An aspartate on a strand, flanked by an alanine, a proline and a tyrosine, marks this site on chloroplastic 30S ribosomal protein 3 from Phaeocystis. The starting binder is a 94-residue minibinder. All structures, and all gains, losses and ties, are computed rather than measured.

Target: MAPRFKLNILWLENELGIAIDQIQAGEQIPLTDYFFWPKSDTWDQIRQELETKPWILTKEKAQLLNATATIMNEWQNSMNKTAK

Starting binder: MSLKEELLENIKELKKEIKEYKKLIAEVDFKGSFMSKEESISNFKQAKEAVATAEEEIEEMDDYELIIMILKVLRYRQMLKSLIKYLKEKKAKQ

Predicted starting complex, target first:
């Protein structure tokens, strides 16, 4: 089965942007807006967005939230290594 | 405001953002940049293609297609506003 969702990532020096698309018939359809870390709590914002969408399986929501957390941690670790 | 009018207004604003982004790509020294010049040009081309598609197809879109295209255009506007901010900051430091 092809994945039904995709994260879009803006990996920048001062911020990390994350948005989710739903994939339908090979087309990426915006599911959420971009949310920007660290100026906002991006993980919680995505959690709230997914909770309002009953067609998304609990397993899928968990996978998306875990992927979000992983990318946020990787970004933060990368910024710590390039400490200014 | 109708869906077509909303799409056209957002296309107009996205075109302004594309023009500013193109100018910044030409002015910034990308040495050591988190985002490469090639990646920046790719983002520019994707945004231009989205505008071209929207303008070419708008007269034949039903309401569902119009809503989807508006969402896509808004997503590109968010992306370019962030990238413009990033490139302006990088230019100011060079």
């Amino acid at each position: 089965m092809a994945p039904r969702f995709k994260l879009n990532i803006l990996w920048l020096e001062n911020e990390l942007g994350i948005a989710i698309d739903q994939i339908q018939a090979g087309e990426q359809i915006p599911l959420t807006d971009y949310f920007f870390w660290p100026k906002s709590d991006t993980w919680d914002q995505i959690r709230q967005e997914l909770e309002t969408k009953p067609w998304i399986l609990t397993k899928e929501k968990a996978q998306l939230l875990n992927a979000t957390a992983t990318i946020m941690n990787e970004w933060q670790n990368s910024m710590n290594k390039t400490a200014k | 405001m109708s869906l077509k009018e909303e799409l056209l207004e957002n296309i107009k604003e996205l075109k302004k953002e594309i023009k500013e982004y193109k100018k910044l790509i030409a002015e910034v020294d990308f040495k050591g940049s988190f985002m490469s010049k090639e990646e920046s040009i790719s983002n520019f081309k994707q945004a231009k293609e989205a505008v071209a598609t929207a303008e070419e197809e708008i007269e034949e879109m039903d309401d569902y297609e119009l809503i989807i295209m508006i969402l896509k255009v808004l997503r590109y506007r968010q992306m370019l506003k962030s990238l413009i901010k990033y490139l302006k900051e990088k230019k100011a430091k060079q």

The binder meets the site mainly through helix 3, which holds every substituted position except loop residues 33 and 35. Each variant is made from the current lead, initially the starting binder.

## Variant 1: position 75

With R75→E in place, the target is predicted to be engaged far worse than by the current lead. Binder R75 forms a salt bridge with target D21, hydrogen-bonds to the backbone of I20 and T32, and packs against A19, P30 and Y34. The variant has no reliable pose, plausibly because glutamate repels D21 and cannot donate those hydrogen bonds.

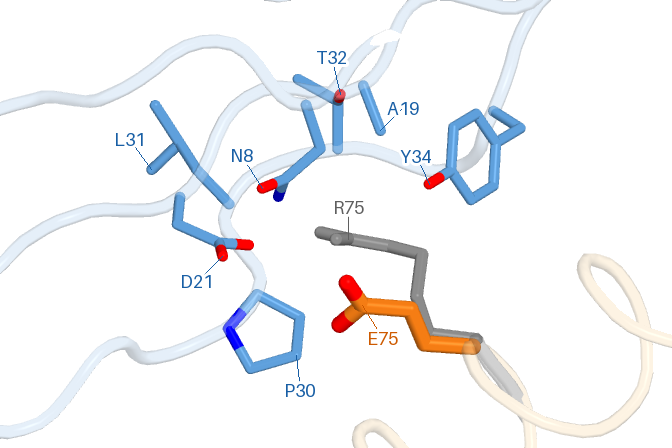
R75→E overlaid on the earlier pose near target D21, P30 and Y34, with the old side chain gray, the new one orange and target residues blue. Each close-up shows one of several predicted models, with close polar atoms joined by dashes; the description keeps to bonds found in a majority of the models.

## Variant 2: positions 72, 83 and 89

Versus the current lead, K72→Y/L83→E/E89→Q is predicted to bind far worse, and its placement is uncertain. In the lead, K72 pairs with target E27 and rests on P30, L83 packs against target L12, and E89 hydrogen-bonds to target N14. Removing an ion pair and putting charge beside a leucine could both be costly.

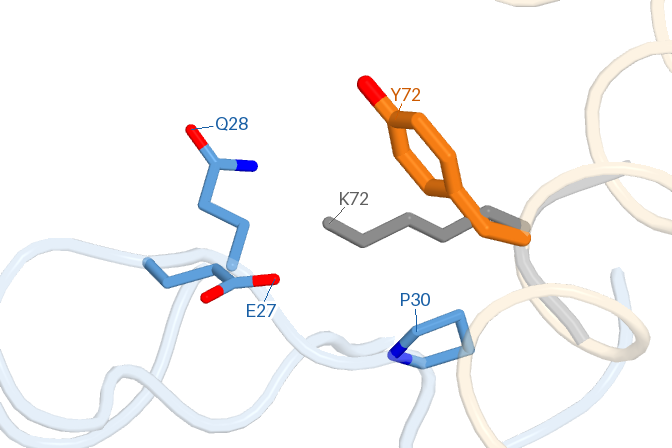
K72→Y overlaid on the earlier pose, with target E27, Q28 and P30.

## Variant 3: positions 71, 72 and 78

L71→F/K72→G/Q78→N is a probable impairment in modelled binding. F71 extends the contact from target P30 to L31 and T32, while N78 keeps the hydrogen bond to the target Y34 backbone, loses packing there and bonds to D33. G72 gives up the salt bridge to target E27 and only grazes P30. That loss, or glycine's poor helix propensity, may outweigh the added contacts.

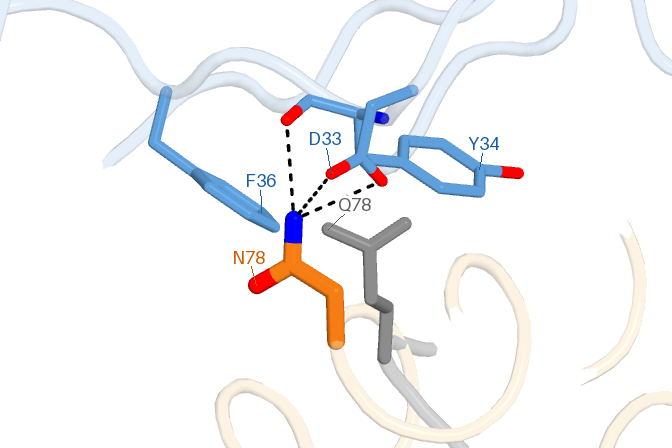
Q78→N with target D33, Y34 and F36.

## Variant 4: positions 78, 82 and 86

Variant Q78→N/S82→H/Y86→K shows essentially no change in predicted affinity and is not kept. N78 shifts from target Y34 to D33, and H82 retains serine's contacts with target E15 and F36. K86 trades packing on target L12 for a salt bridge with E15, and binder K90 pairs with target E13. The gains and losses may cancel.

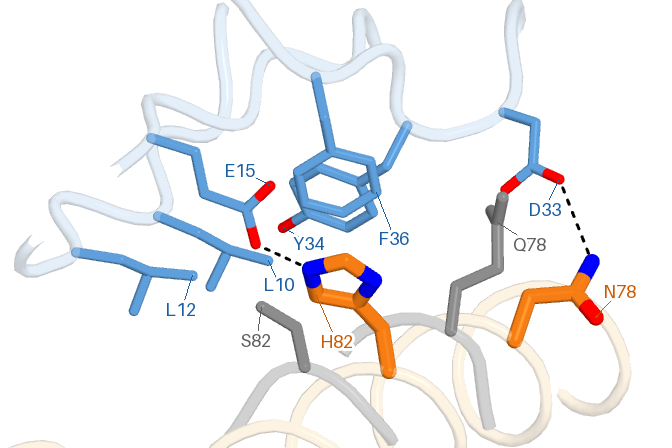
S82→H and Q78→N with target E15, D33, Y34 and F36.

## Variant 5: positions 64, 68 and 72

With Y64→H/I68→Y/K72→E in place, modelled engagement is far poorer, and no dependable pose emerges. In the lead, Y64 only brushes target Q24 and I29, whereas I68 packs against I29. Tyrosine may crowd that contact, and E72 would face target E27 with a like charge, but the effects are not separated.

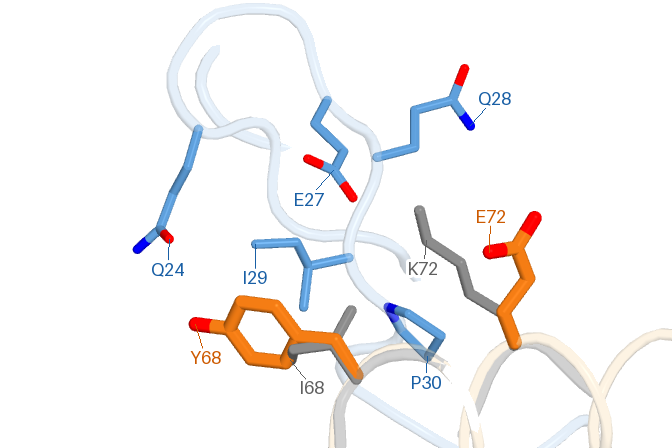
K72→E and I68→Y overlaid on the earlier pose, with target E27, I29 and P30.

## Variant 6: position 35

Versus the current lead, M35→L is expected to bind about equally well and is not adopted. The loop methionine scarcely reaches target L12, and leucine makes no lasting contact, so little appears to be at stake.

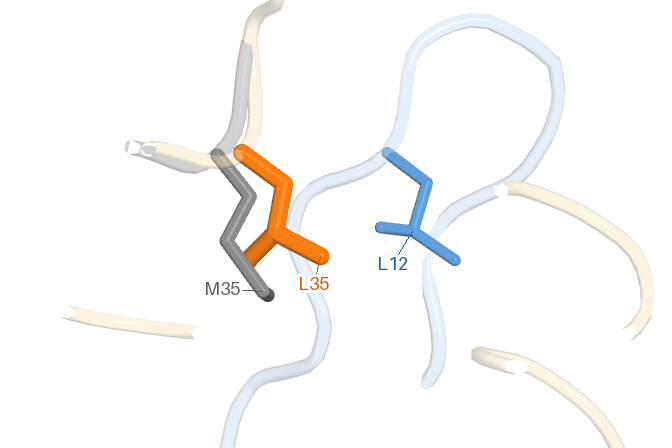
M35→L with target L12.

## Variant 7: position 72

K72→L is computed to be a large impairment, leaving the pose unresolved. Leucine could in principle still pack on target P30 but cannot pair with E27. This single substitution suggests that lysine's charge matters in this lead.

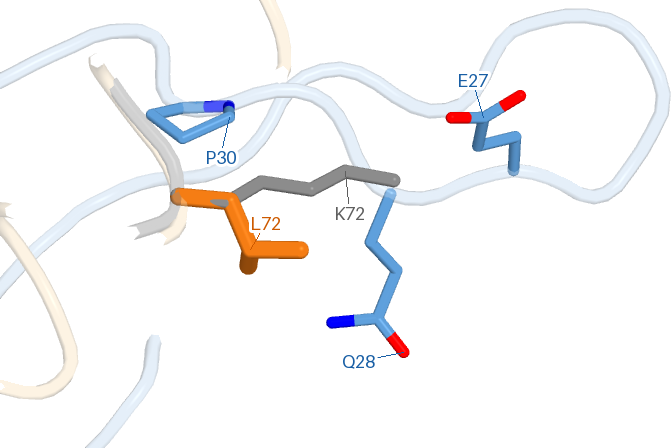
K72→L overlaid on the earlier pose, with target E27, Q28 and P30.

## Variant 8: positions 74 and 85

Variant L74→A/K85→R gains predicted affinity and becomes the current lead. Neither original residue contacts the target steadily, nor does A74. R85 forms a salt bridge with target E15, despite lying near the positive K39. Binder F34 (through a backbone bond) and Y86 also gain hydrogen bonds to target E13, and M35 packs on target L12. Arginine's reach is a plausible explanation, although a contribution from A74 cannot be excluded.

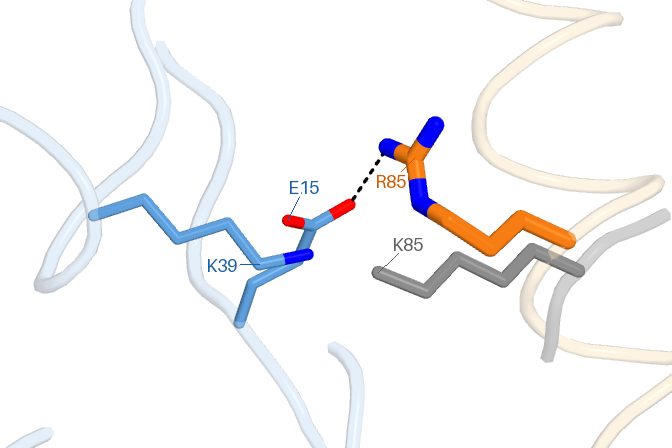
K85→R with target E15 and K39.

## Variant 9: positions 75 and 85

With R75→K/R85→Q in place, the target is predicted to be engaged far worse, with no trustworthy pose. Lysine keeps the charge but lacks the flat guanidinium group that can serve target D21 and the I20 and T32 backbone at once. Glutamine cannot form the salt bridge to target E15. Either change may contribute.

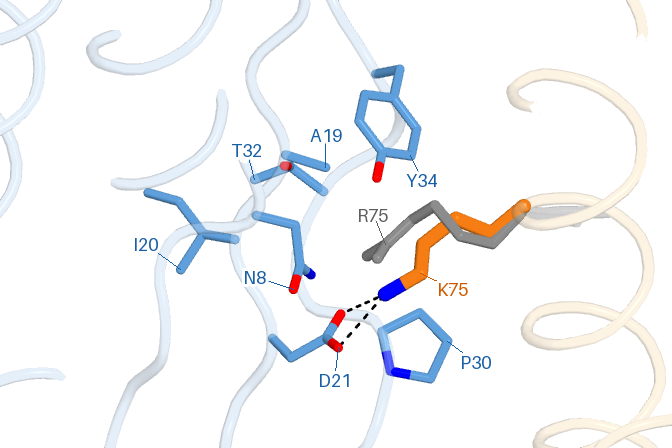
R75→K with target I20, D21, T32 and Y34.

## Variant 10: position 83

Versus the current lead, L83→V is predicted to bind far worse. Valine still packs on target L12, but binder F34 and Y86 lose their hydrogen bonds to target E13, and M35 its packing on L12. A shorter, beta-branched side chain may fill the space poorly and suit the helix less, though the contacts do not fully explain so large a drop.

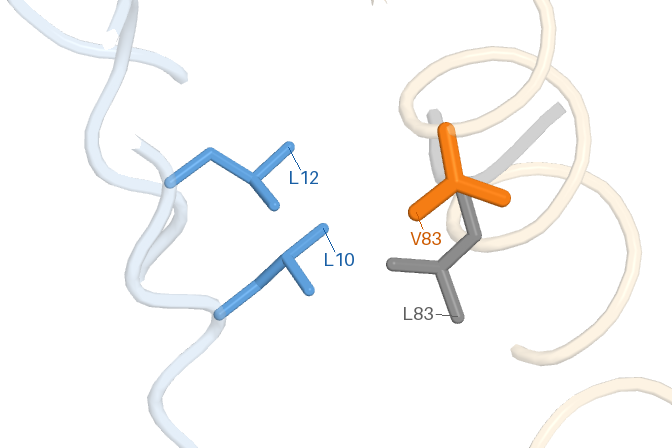
L83→V with target L10 and L12.

## Variant 11: positions 79 and 89

M79→T/E89→D is another large impairment in computed binding. Binder M79 packs against target L10, whereas threonine hardly reaches L10 or Y34. D89 loses the hydrogen bond to target N14. Binder R75 also leaves target A19, and the F34 and Y86 bonds to target E13 disappear. Shortening both side chains may loosen the helix's fit.

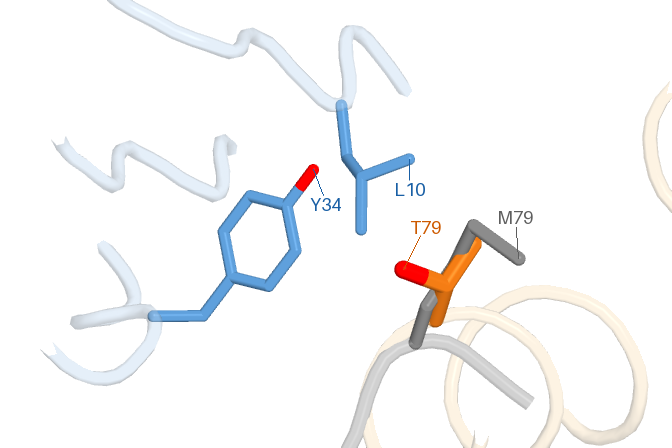
Binder M79→T with target L10 and Y34.

## Variant 12: positions 33 and 86

Variant S33→D/Y86→I leaves predicted affinity about unchanged and is not kept. The new aspartate brings a like charge near target E13, which serine only skims. Position 86 moves from target L12 and E13 to E15 and F36. Binder F34 loses contacts with target W11, L12 and E13, while binder M79 gains target Y34 and E89 pairs with target K39, though close to E15. The rearrangement seems to balance out.

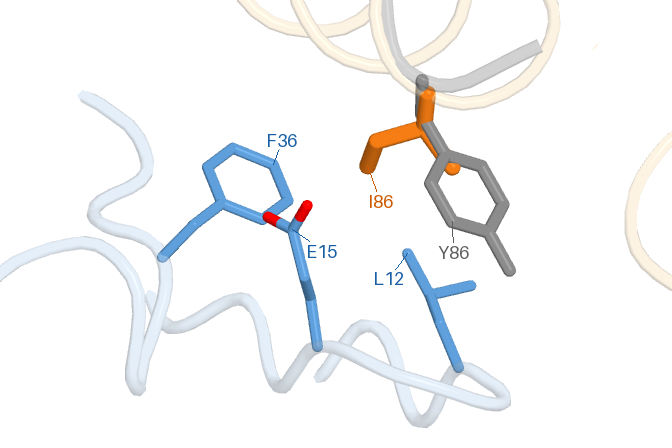
Y86→I with target L12, E15 and F36, the old binder overlaid on the new pose.

## Variant 13: position 82

With S82→A in place, the target is predicted to be engaged better, and this variant becomes the current lead. Alanine keeps the packing on target F36 but gives up the hydrogen bond to E15. The contacts do not explain the gain; a helix-favoring methyl group may simply suit this spot. The same E13 and L12 contacts lost with L83→V vanish here too, so they appear dispensable.

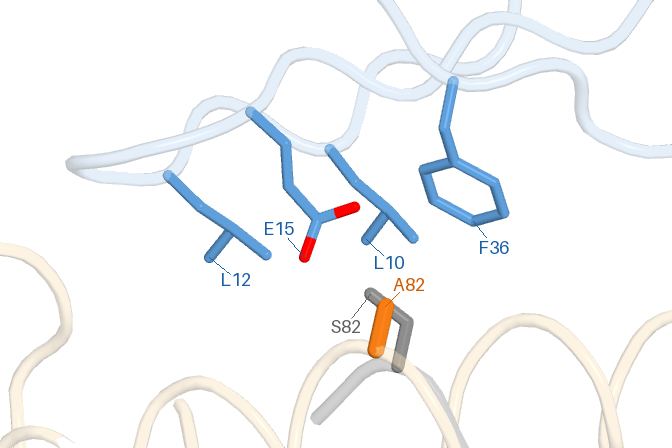
S82→A with target L10, L12, E15 and F36.

## Variant 14: positions 72, 82 and 85

Versus the current lead, K72→E/A82→S/R85→Q is expected to bind far worse and cannot be placed reliably. It undoes the favorable alanine and removes the positive partners of target E27 and E15. Earlier leads hold a pose with S82, so the charge changes are the likelier cause.

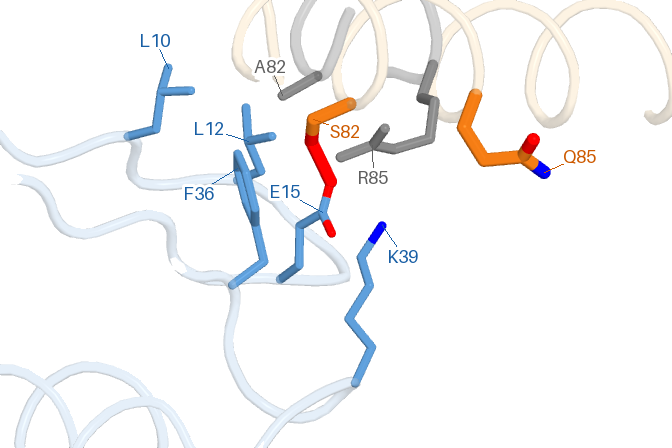
A82→S and R85→Q with target E15, F36 and K39.

## Variant 15: positions 35, 78 and 89

M35→I/Q78→A/E89→K is a probable improvement in modelled binding and becomes the current lead. I35 makes no steady target contact, and K89 only grazes target N14, losing the hydrogen bond. A78 exchanges glutamine's contacts with target D33 and Y34 for packing on F36. Binder I68 gains target P30 and L71 gains T32 and D33, while K72 leaves target E27 and P30 and binder M79 leaves target L10. The helix may settle differently with a smaller residue at 78, but no substitution can be credited alone.

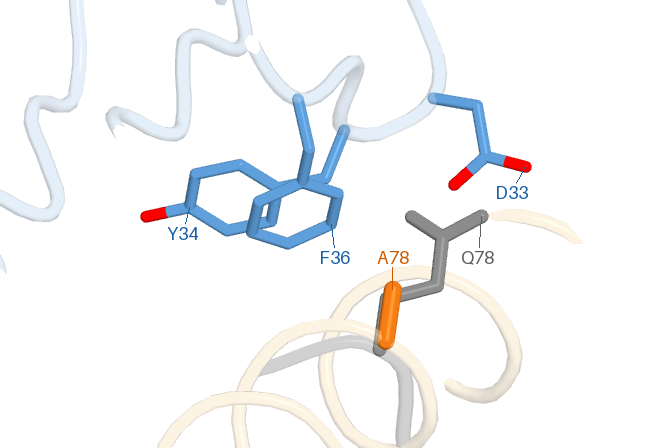
Q78→A with target D33, Y34 and F36.

## Variant 16: positions 75, 85 and 86

Variant R75→H/R85→Y/Y86→L suffers a large loss in predicted affinity and yields no credible pose. Histidine is short and mostly neutral, an unlikely replacement for R75 at target D21. Tyrosine cannot form R85's salt bridge to target E15, and leucine may alter Y86's packing on target L12 and E13.

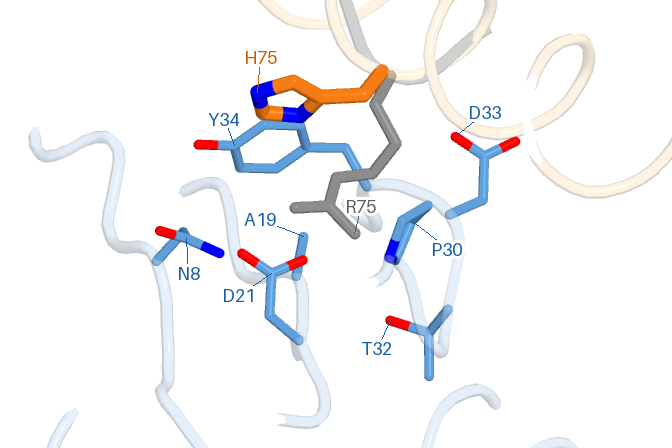
R75→H overlaid on the earlier pose, with target D21, P30, T32 and Y34.

## Variant 17: position 64

With Y64→F in place, the target is predicted to be engaged about as well as by the current lead, which is retained. Tyrosine makes only glancing contact with target I29 and phenylalanine no steady contact, so the hydroxyl appears to add little.

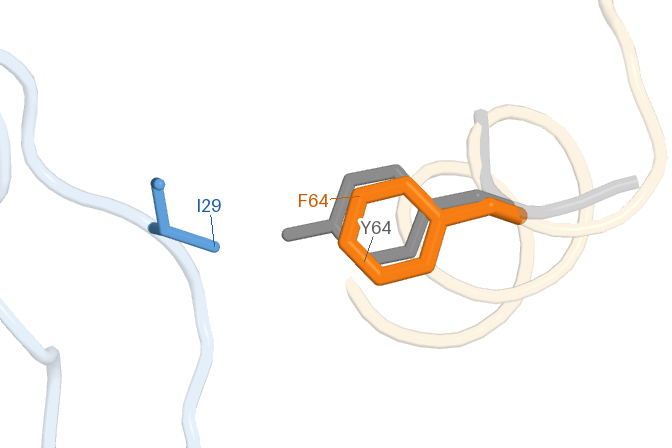
Y64→F with target I29.

## The final design

The best design is variant 15, carrying M35→I/L74→A/Q78→A/S82→A/K85→R/E89→K. It is predicted to bind far better than the starting binder, with a confidently modelled interface.

Final binder: MSLKEELLENIKELKKEIKEYKKLIAEVDFKGSFISKEESISNFKQAKEAVATAEEEIEEMDDYELIIMILKVARYRAMLKALIRYLKKKKAKQ

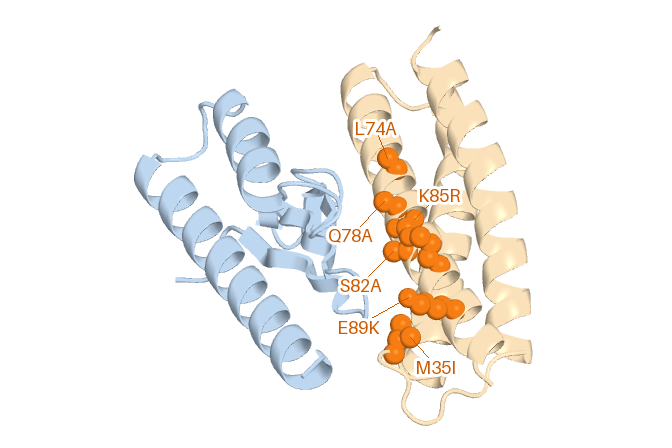
The final complex, with the target pale blue, the binder pale orange and side chains that differ from the start as orange spheres.

## What the target wants

The predictions favor an arginine at binder position 75, pairing with target D21 and bonding to the I20 and T32 backbone, and another at 85, facing target E15. Nonpolar packing surrounds them: binder I68 and L71 around target P30, binder M79 on target Y34, and binder L83 on target L10 and L12. Binder F34 and Y86 cover target L12 and E13, although variants replacing Y86 can break even. Small alanines at 78 and 82 suit target F36, with only the one at 82 tested alone. Positions 35 and 64 tolerate conservative changes.

The predictions disfavor replacing R75, putting acidic residues opposite target D21 or E27, and shortening L83 or, less certainly, binder M79. K72 is also best retained: every variant lacking it is predicted to bind worse, even though its salt bridge is absent from the final model.